Antibody Fv variants against a Maritimibacter DUF1330 protein

The site on this DUF1330 domain-containing protein from Maritimibacter posed a mixed chemical problem. Positively charged arginines lay beside nonpolar side chains, on a surface made of a helix, strands and loops, including the N-terminus. An antibody Fv had to cover the nonpolar parts while accommodating charges that are costly to bury. All structures and binding outcomes here were computed, and none was tested by experiment.

Target sequence: MGYEIEMRLWVRPGEDAGFQDYGSRTVAIMARHGARLLDVARPDAVNGPQEILRLRFPSQEAFGAYREDPALAALSDLRARVVKKTEVTA

Starting Fv: VH: QVQLQQSGAELMKPGASVKISCKATGYTLTDYYMEWVKQRPGHGLEWIGEIDPKEGITHYNEKFKGKATFTADKSSNTAYMQLSSLTSEDSAVYYCARPGPKPSIPLGYWGQGTSVTVSS VL: DIKMTQSPSSMYASLGERVTITCKASQDIYSILNWFQQKPGKSPKTLIYRADKLEDGVPSRFSGSGSGQDYSLTISSLEYEDMGIYYCLQSVGVPMTFGSGTKLEIK

Computed backbone of the complex, before any changes:
């Protein structure tokens, strides 16, 4: 069973470069779990998210495994420095 | 054992439509995406698209939008691809394929292929 | 679309010879690259996944390498059963895209 998600990300002021680094690292981890990148949007809205990703995982189990991947946990300090807010919808 | 059994070869006239079946055994069809691939001599392999058989969600290669339509029948554990308005460019072998067994393997189990020949 | 440039398009090699086939992606694909073998009259079969991981049941003479945009498949000592067509595939984006194939013929 496929599992589609939308991730909306708000970036902390002044952290655009670090956010790009964080994003590249997380895409690589998601892809190891079979994720496929359906779409990327970068809206201009001042109070809205700076990046919206649409992803499909091959299963809900694969998404769960991604969430528990130690490589993702290793990014927690970087994420906290660069990401203001994350919203995930399925 | 996971197996994908496709319908037999088709000889078709230009302008007709054809429906290729892909019967899954050894697993429940609705647990995985079904992928569709075209193979034509001189053009290699092309991904046509995929269907989530449980929800009916489809993703098509833009090149095949309007040409291919995917459906699935849960009760017969069978996925289908219909090709419309056939031309000689549609003469090819068509495969269904399933992801796995590992998450990063998108085309791990393949059907035996269905040859479609469109007469000129 | 992510373009996969595969080379060579065909080659002749002798039994026991070392063979290398390459694929270049038009952008970073994060090592999410598969190698397939297709023998005459058969469906494709996965050899390598995630650029360098050998699928179960595939002989150890097959290996994969690469990262970023540049990837290769190596057969360390060619055997008769290795004749066929080889394809790479990226599955990060939509559409998934294959290399154009390499036909391997044995003298």
């Amino acid at each position: 069973m496929g599992y589609e998600i939308e991730m909306r990300l708000w970036v902390r002021p002044g952290e655009d470069a670090g956010f790009q680094d964080y994003g590249s690292r997380t895409v690589a981890i998601m892809a190891r779990h079979g994720a496929r990148l359906l779409d990327v949007a970068r809206p201009d809205a001042v109070n809205g998210p700076q990046e919206i990703l649409r992803l499909r995982f091959p299963s809900q189990e694969a998404f769960g495994a991604y969430r528990e991947d130690p490589a993702l946990a290793a990014l927690s300090d970087l994420r906290a420095r660069v990401v203001k807010k994350t919203e995930v919808t399925a | 054992q996971v197996q994908l059994q496709q319908s037999g070869a088709e000889l078709m006239k230009p302008g007709a439509s054809v429906k290729i079946s892909c019967k899954a055994t050894g697993y429940t069809l609705t647990d995985y995406y079904m992928e569709w691939v075209k193979q034509r001599p001189g053009h290699g392999l092309e991904w046509i698209g995929e269907i989530d058989p449980k929800e009916g969600i489809t993703h098509y290669n833009e090149k095949f939008k309007g040409k291919a339509t995917f459906t699935a029948d849960k009760s017969s554990n069978t996925a289908y691809m219909q090709l419309s308005s056939l031309t000689s460019e549609d003469s090819a072998v068509y495969y269904c394929a399933r992801p796995g067994p590992k998450p990063s393997i998108p085309l791990g189990y393949w059907g035996q292929g269905t040859s479609v020949t469109v007469s000129s | 679309d992510i373009k996969m440039t595969q080379s060579p398009s065909s080659m002749y090699a002798s039994l026991g010879e070392r063979v290398t086939i390459t694929c270049k992606a038009s952008q970073d694909i994060y090592s999410i690259l598969n190698w397939f073998q297709q023998k005459p009259g058969k469906s494709p079969k996965t050899l390598i996944y995630r650029a360098d991981k050998l699928e179960d049941g595939v002989p150890s003479r097959f290996s994969g390498s690469g990262s970023g945009q540049d990837y290769s498949l190596t057969i360390s000592s060619l055997e008769y059963e290795d004749m066929g067509i080889y394809y790479c595939l990226q599955s990060v984006g939509v559409p998934m895209t294959f290399g154009s194939g390499t036909k391997l013929e044995i003298k």

Numbering runs sequentially along each chain. Antibody residues are marked heavy or light, and unmarked residues belong to the target. Each variant was built on and compared with the template, the best design up to that point.

Heavy Y33R replaced a CDR-H1 tyrosine that rested against G2 and R56. The variant was predicted to bind much more weakly than the template. No reliable pose emerged, but the mutation presumably traded a useful flat ring for a positive charge beside R56.

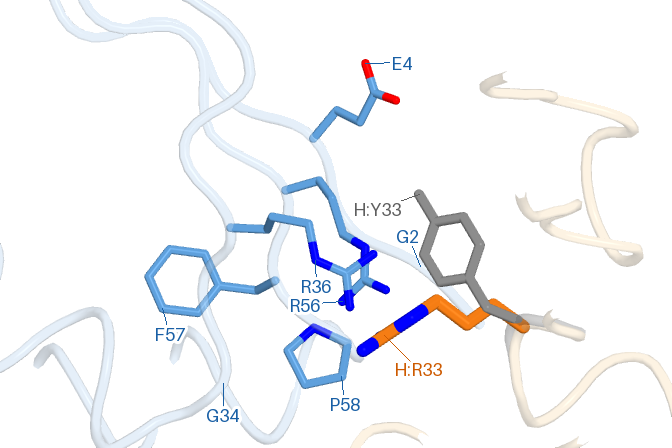
Heavy Y33R laid onto the template's pose near G2, E4, R36 and R56, with the old side chain gray, the new one orange and target residues blue. Each close-up shows one of several predicted models, with close polar atoms joined by dashes; the description keeps to bonds found in a majority of the models.

Light M96Y changed a CDR-L3 methionine that lay against R36. With this mutation, recognition of the target was expected to deteriorate. The model could not place the variant with confidence. A rigid ring may have fitted around the arginine less easily than flexible methionine.

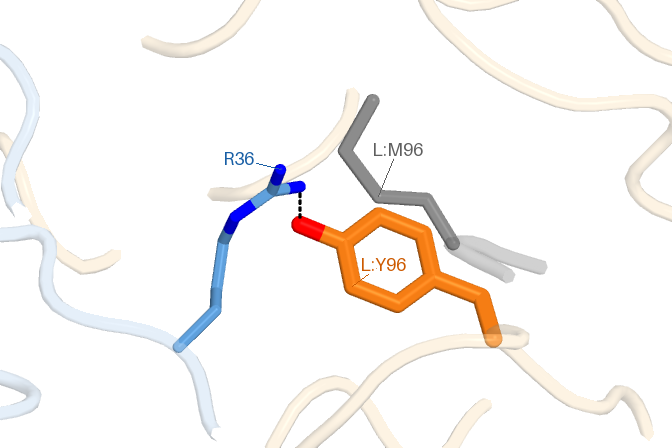
Light M96Y beside target R36.

Heavy H59T altered a CDR-H2 histidine that hydrogen-bonded to E4 and touched L38 and R56. The prediction made it a loser for binding. The pose was uncertain, though threonine was probably too short to span the same residues.

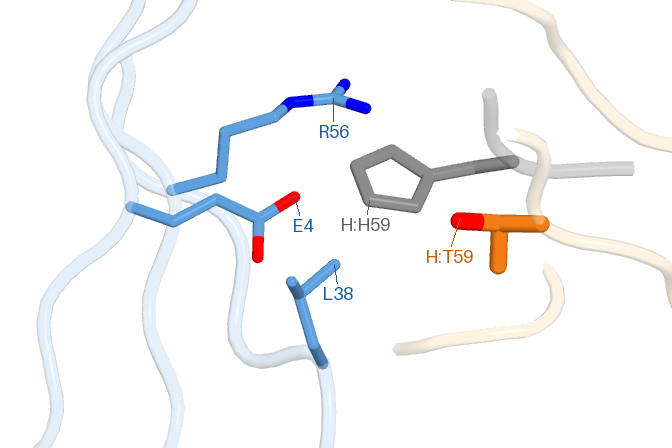
Heavy H59T with target E4, L38 and R56.

Heavy E50D shortened a CDR-H2 glutamate that formed salt bridges with R36 and R56. In the model, this seemed not to matter for binding. Aspartate kept both bridges, although heavy H59 lost contact with L38. The pocket apparently tolerated a shorter acid, but with no gain the template kept glutamate.

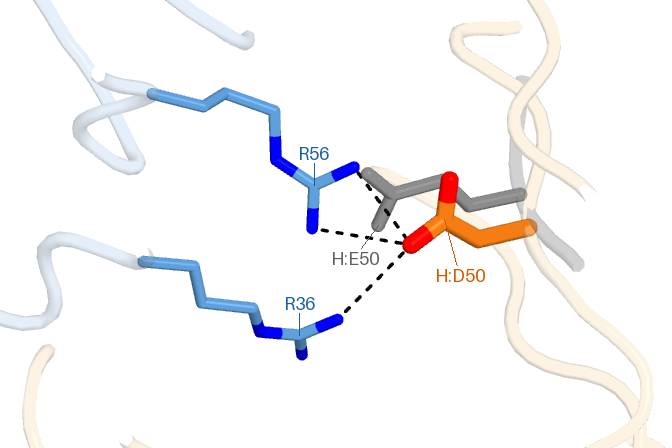
Heavy E50D with target R36 and R56.

Heavy Y33E put an acid in place of the tyrosine against G2 and R56. Predicted binding was far poorer, and no dependable pose was found. Since both charges had fared badly here, the likelier cause was loss of the ring's packing surface.

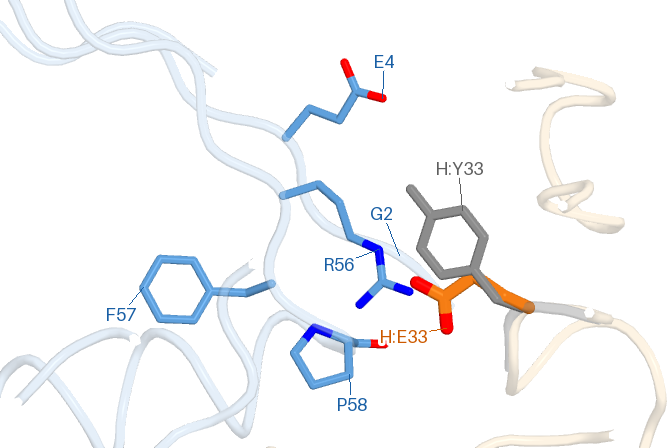
Heavy Y33E laid onto the template's pose near G2, E4, R56 and P58.

Heavy E50R and light R50P came together, replacing the acid paired with R36 and R56 and a CDR-L2 arginine that touched the like-charged R32. The variant was computed to bind far less strongly. Its pose was unresolved. An arginine facing the target's arginines was an obvious suspect, but proline could also have distorted CDR-L2, and the effects could not be separated.

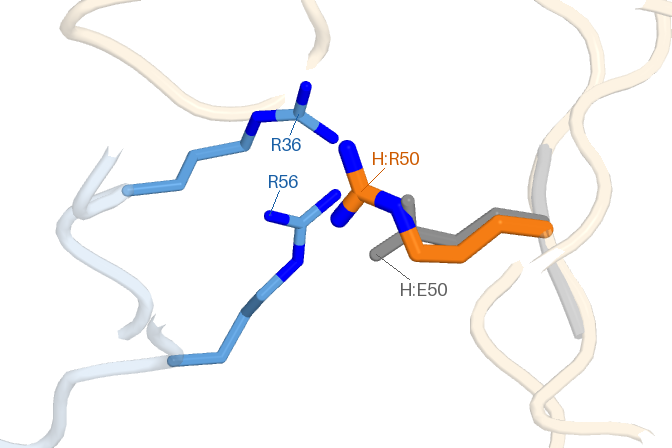
Heavy E50R laid onto the template's pose beside R36 and R56.

Heavy E50Y exchanged that same salt-bridging glutamate for a neutral aromatic residue. Binding was predicted to be much weaker than the template's, with no trustworthy pose. Only aspartate had been tolerated here, which suggested that R36 and R56 needed a compact, negative partner.

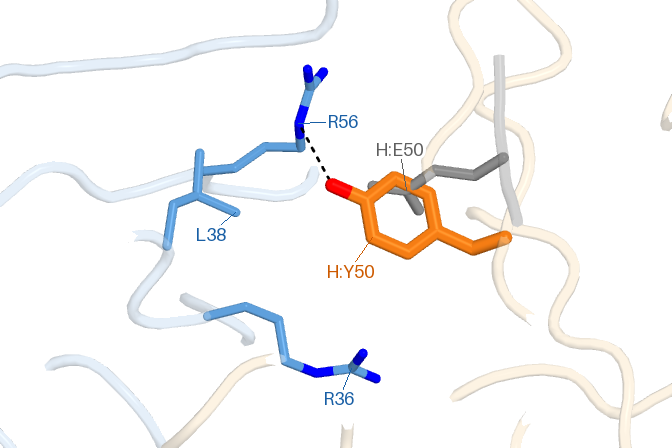
Heavy E50Y with target R36, L38 and R56.

Light V92I enlarged a CDR-L3 valine whose backbone hydrogen-bonded to that of L37. Recognition was expected to improve greatly, and the variant became the template. Isoleucine kept the backbone bond and also nestled against V27 and L37, so its extra carbon probably filled a nonpolar gap between helix and strand. Across the interface, heavy D31 lost its backbone bond to M1, while heavy Y33 and heavy D52 gained contact with M1, and heavy D52 hydrogen-bonded to the G2 backbone.

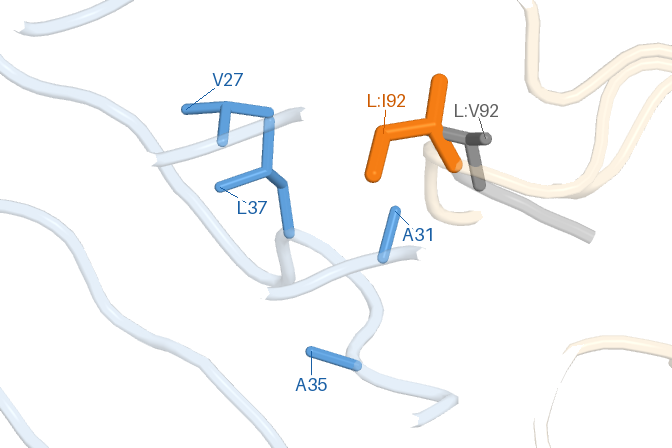
Light V92I with target V27, A31, A35 and L37.

Light M96W substituted tryptophan for the methionine against R36. The model rated it a heavy loser for binding. Tryptophan still touched R36, but heavy H59 came away from R56. As with tyrosine, a bulky ring may have crowded the space around the arginines.

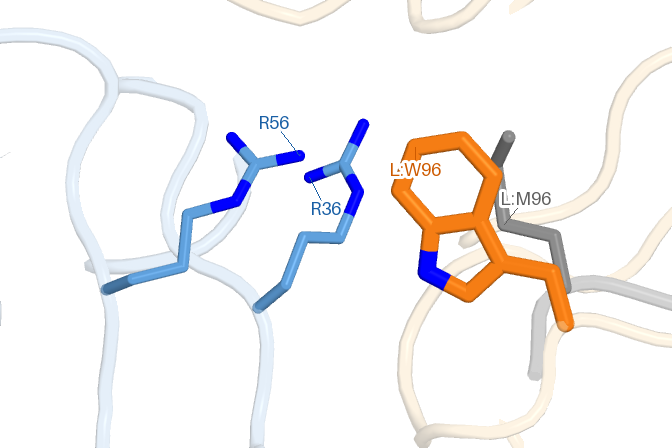
Light M96W with target R36 and R56.

Heavy D52N was paired with light R50T. The CDR-H2 aspartate had touched M1 and bonded to the G2 backbone, while the arginine had lain against R32. The pair seemed to hurt predicted binding. Asparagine only grazed G2, and threonine made no lasting contact. Heavy Y33 lost M1 and light V94 lost a backbone bond to L37, although the light S91 backbone gained a bond to R36. Any relief of repulsion at R32 was apparently outweighed, but neither mutation could be blamed from this variant alone.

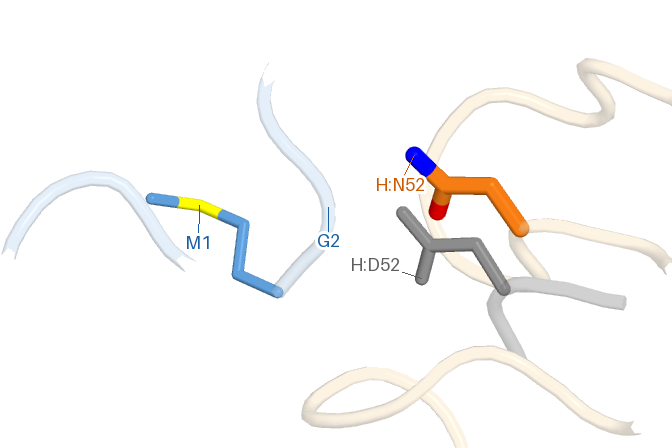
Heavy D52N with target M1 and G2.

Heavy K54E reversed the charge of a CDR-H2 lysine lying against M1. Binding was predicted to be better, and the mutation joined light V92I in the template. Glutamate kept the contact and added a hydrogen bond to the M1 backbone, while heavy S104 drew back from R32. An acid plausibly suited the positive amino terminus better than lysine had.

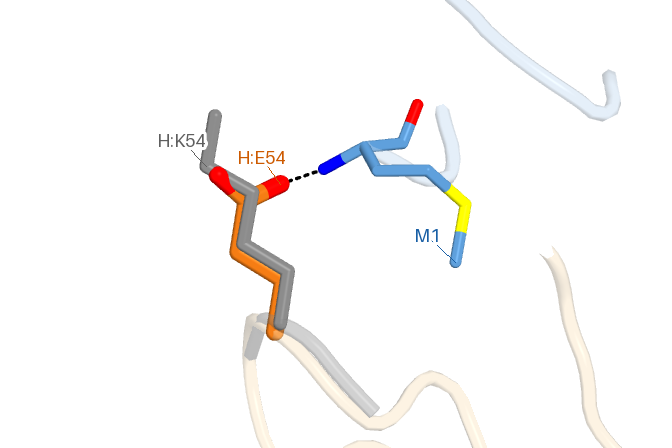
Heavy K54E beside target M1.

Heavy H59F replaced the histidine that bonded to E4 and contacted L38 and R56. The variant was computed to bind much less strongly. Phenylalanine retained only R56, heavy E35 lost its salt bridge to that arginine, and heavy E54 let go of M1. Taken with the threonine result, this implied that the position needed both reach and hydrogen-bonding ability.

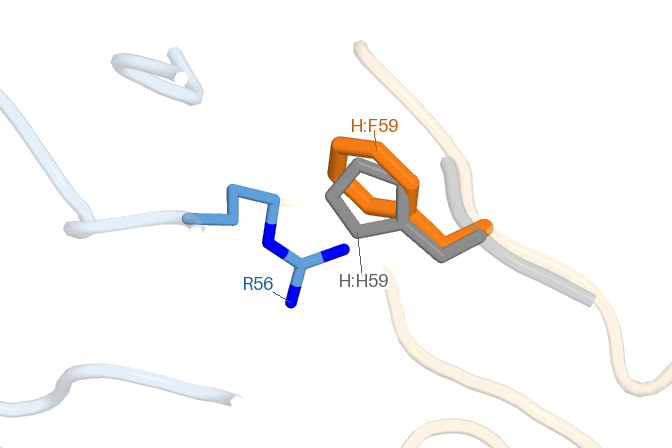
Heavy H59F beside target R56, with the old binder laid onto the new pose.

Heavy D52N, now on its own, neutralized the aspartate that held M1 and the G2 backbone. The variant was predicted to bind more weakly than the template. Asparagine merely brushed those residues, heavy E54 lost its bond to M1, and heavy Y33 and light Y30 lost contact with M1 and A28, respectively. New contacts from heavy Y33 and heavy P99 to P58 did not make up for this. The negative charge probably helped secure the N-terminus, and its removal could also account for the earlier result with light R50T.

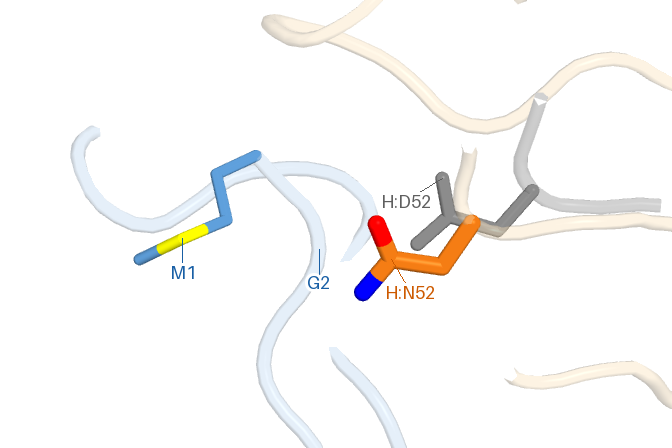
Heavy D52N with target M1 and G2.

Heavy S104T and light S91R changed a CDR-H3 serine that skimmed A31 and R32 and a CDR-L3 serine just within reach of R36. Recognition was expected to deteriorate sharply, and the model settled on no convincing pose. Added bulk and positive charge near R36 offered a plausible cause, though the threonine could have contributed.

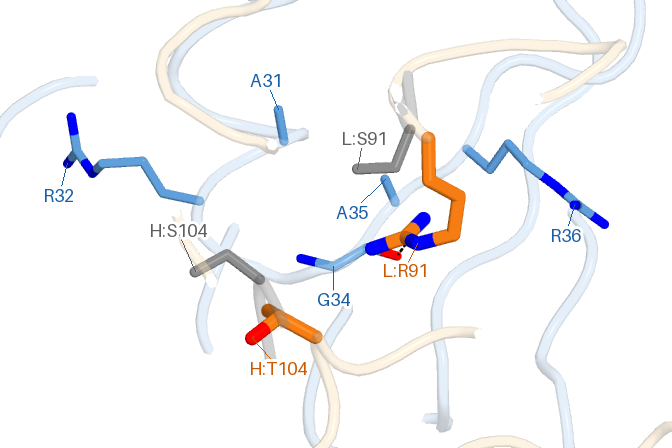
Light S91R and heavy S104T with target A31, R32, G34, A35 and R36.

Heavy P103Y and light G93H replaced a CDR-H3 proline resting on H33 and a CDR-L3 glycine in marginal contact with L37. The prediction made the pair a winner for binding, and both were kept. Tyrosine lay against P58 instead of H33, while histidine still scarcely touched L37. Aromatic rings often pack well on proline, which may explain the gain, but neither mutation was tried alone.

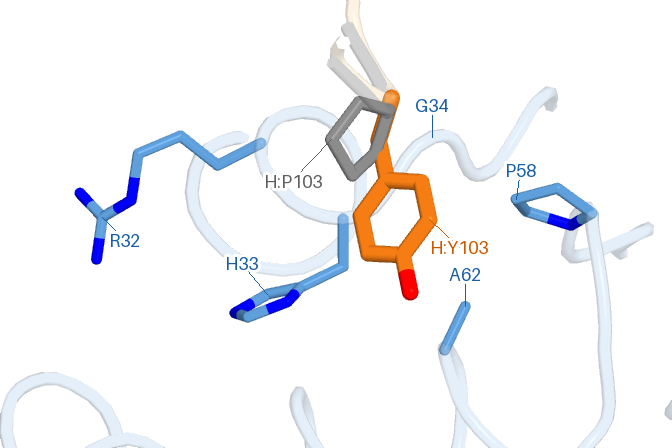
Heavy P103Y with target R32, H33, G34, P58 and A62.

This last variant was the best overall, carrying heavy K54E, heavy P103Y, light V92I and light G93H. Its interface was modelled with confidence, and its predicted binding was far better than that of the starting Fv.

Final Fv: VH: QVQLQQSGAELMKPGASVKISCKATGYTLTDYYMEWVKQRPGHGLEWIGEIDPEEGITHYNEKFKGKATFTADKSSNTAYMQLSSLTSEDSAVYYCARPGPKYSIPLGYWGQGTSVTVSS VL: DIKMTQSPSSMYASLGERVTITCKASQDIYSILNWFQQKPGKSPKTLIYRADKLEDGVPSRFSGSGSGQDYSLTISSLEYEDMGIYYCLQSIHVPMTFGSGTKLEIK

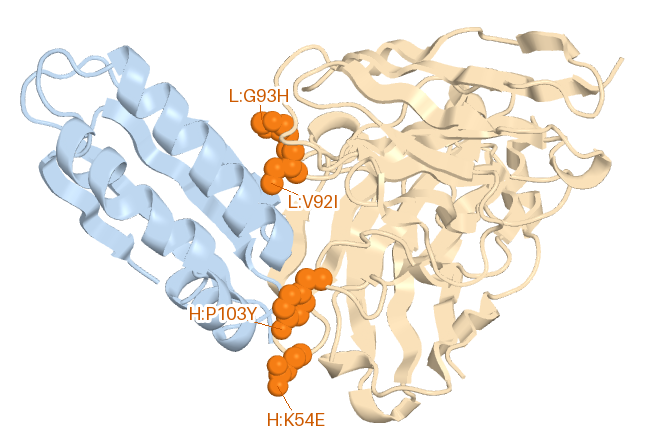
The final complex, with the target pale blue, the antibody pale orange and side chains that differ from the start as orange spheres.

The predictions favored an acidic pocket for R36 and R56, formed by heavy E35 and a glutamate or aspartate at heavy 50. Around it they favored tyrosine at heavy 33, histidine at heavy 59 to bond with E4, and flexible methionine at light 96. The N-terminal M1 and G2 were best met by acids at heavy 52 and 54, and the V27 and L37 patch by isoleucine at light 92, with CDR-L3 backbone bonds to L37. Tyrosine at heavy 103 against P58 was supported only in combination with light H93.

The predictions argued against removing the acids at heavy 50 or 52, putting either charge at heavy 33, swapping heavy H59 for a short or nonpolar residue, and placing large rings at light 96. Variants that added an arginine near R36 or R56 all fared badly, although some carried a second mutation.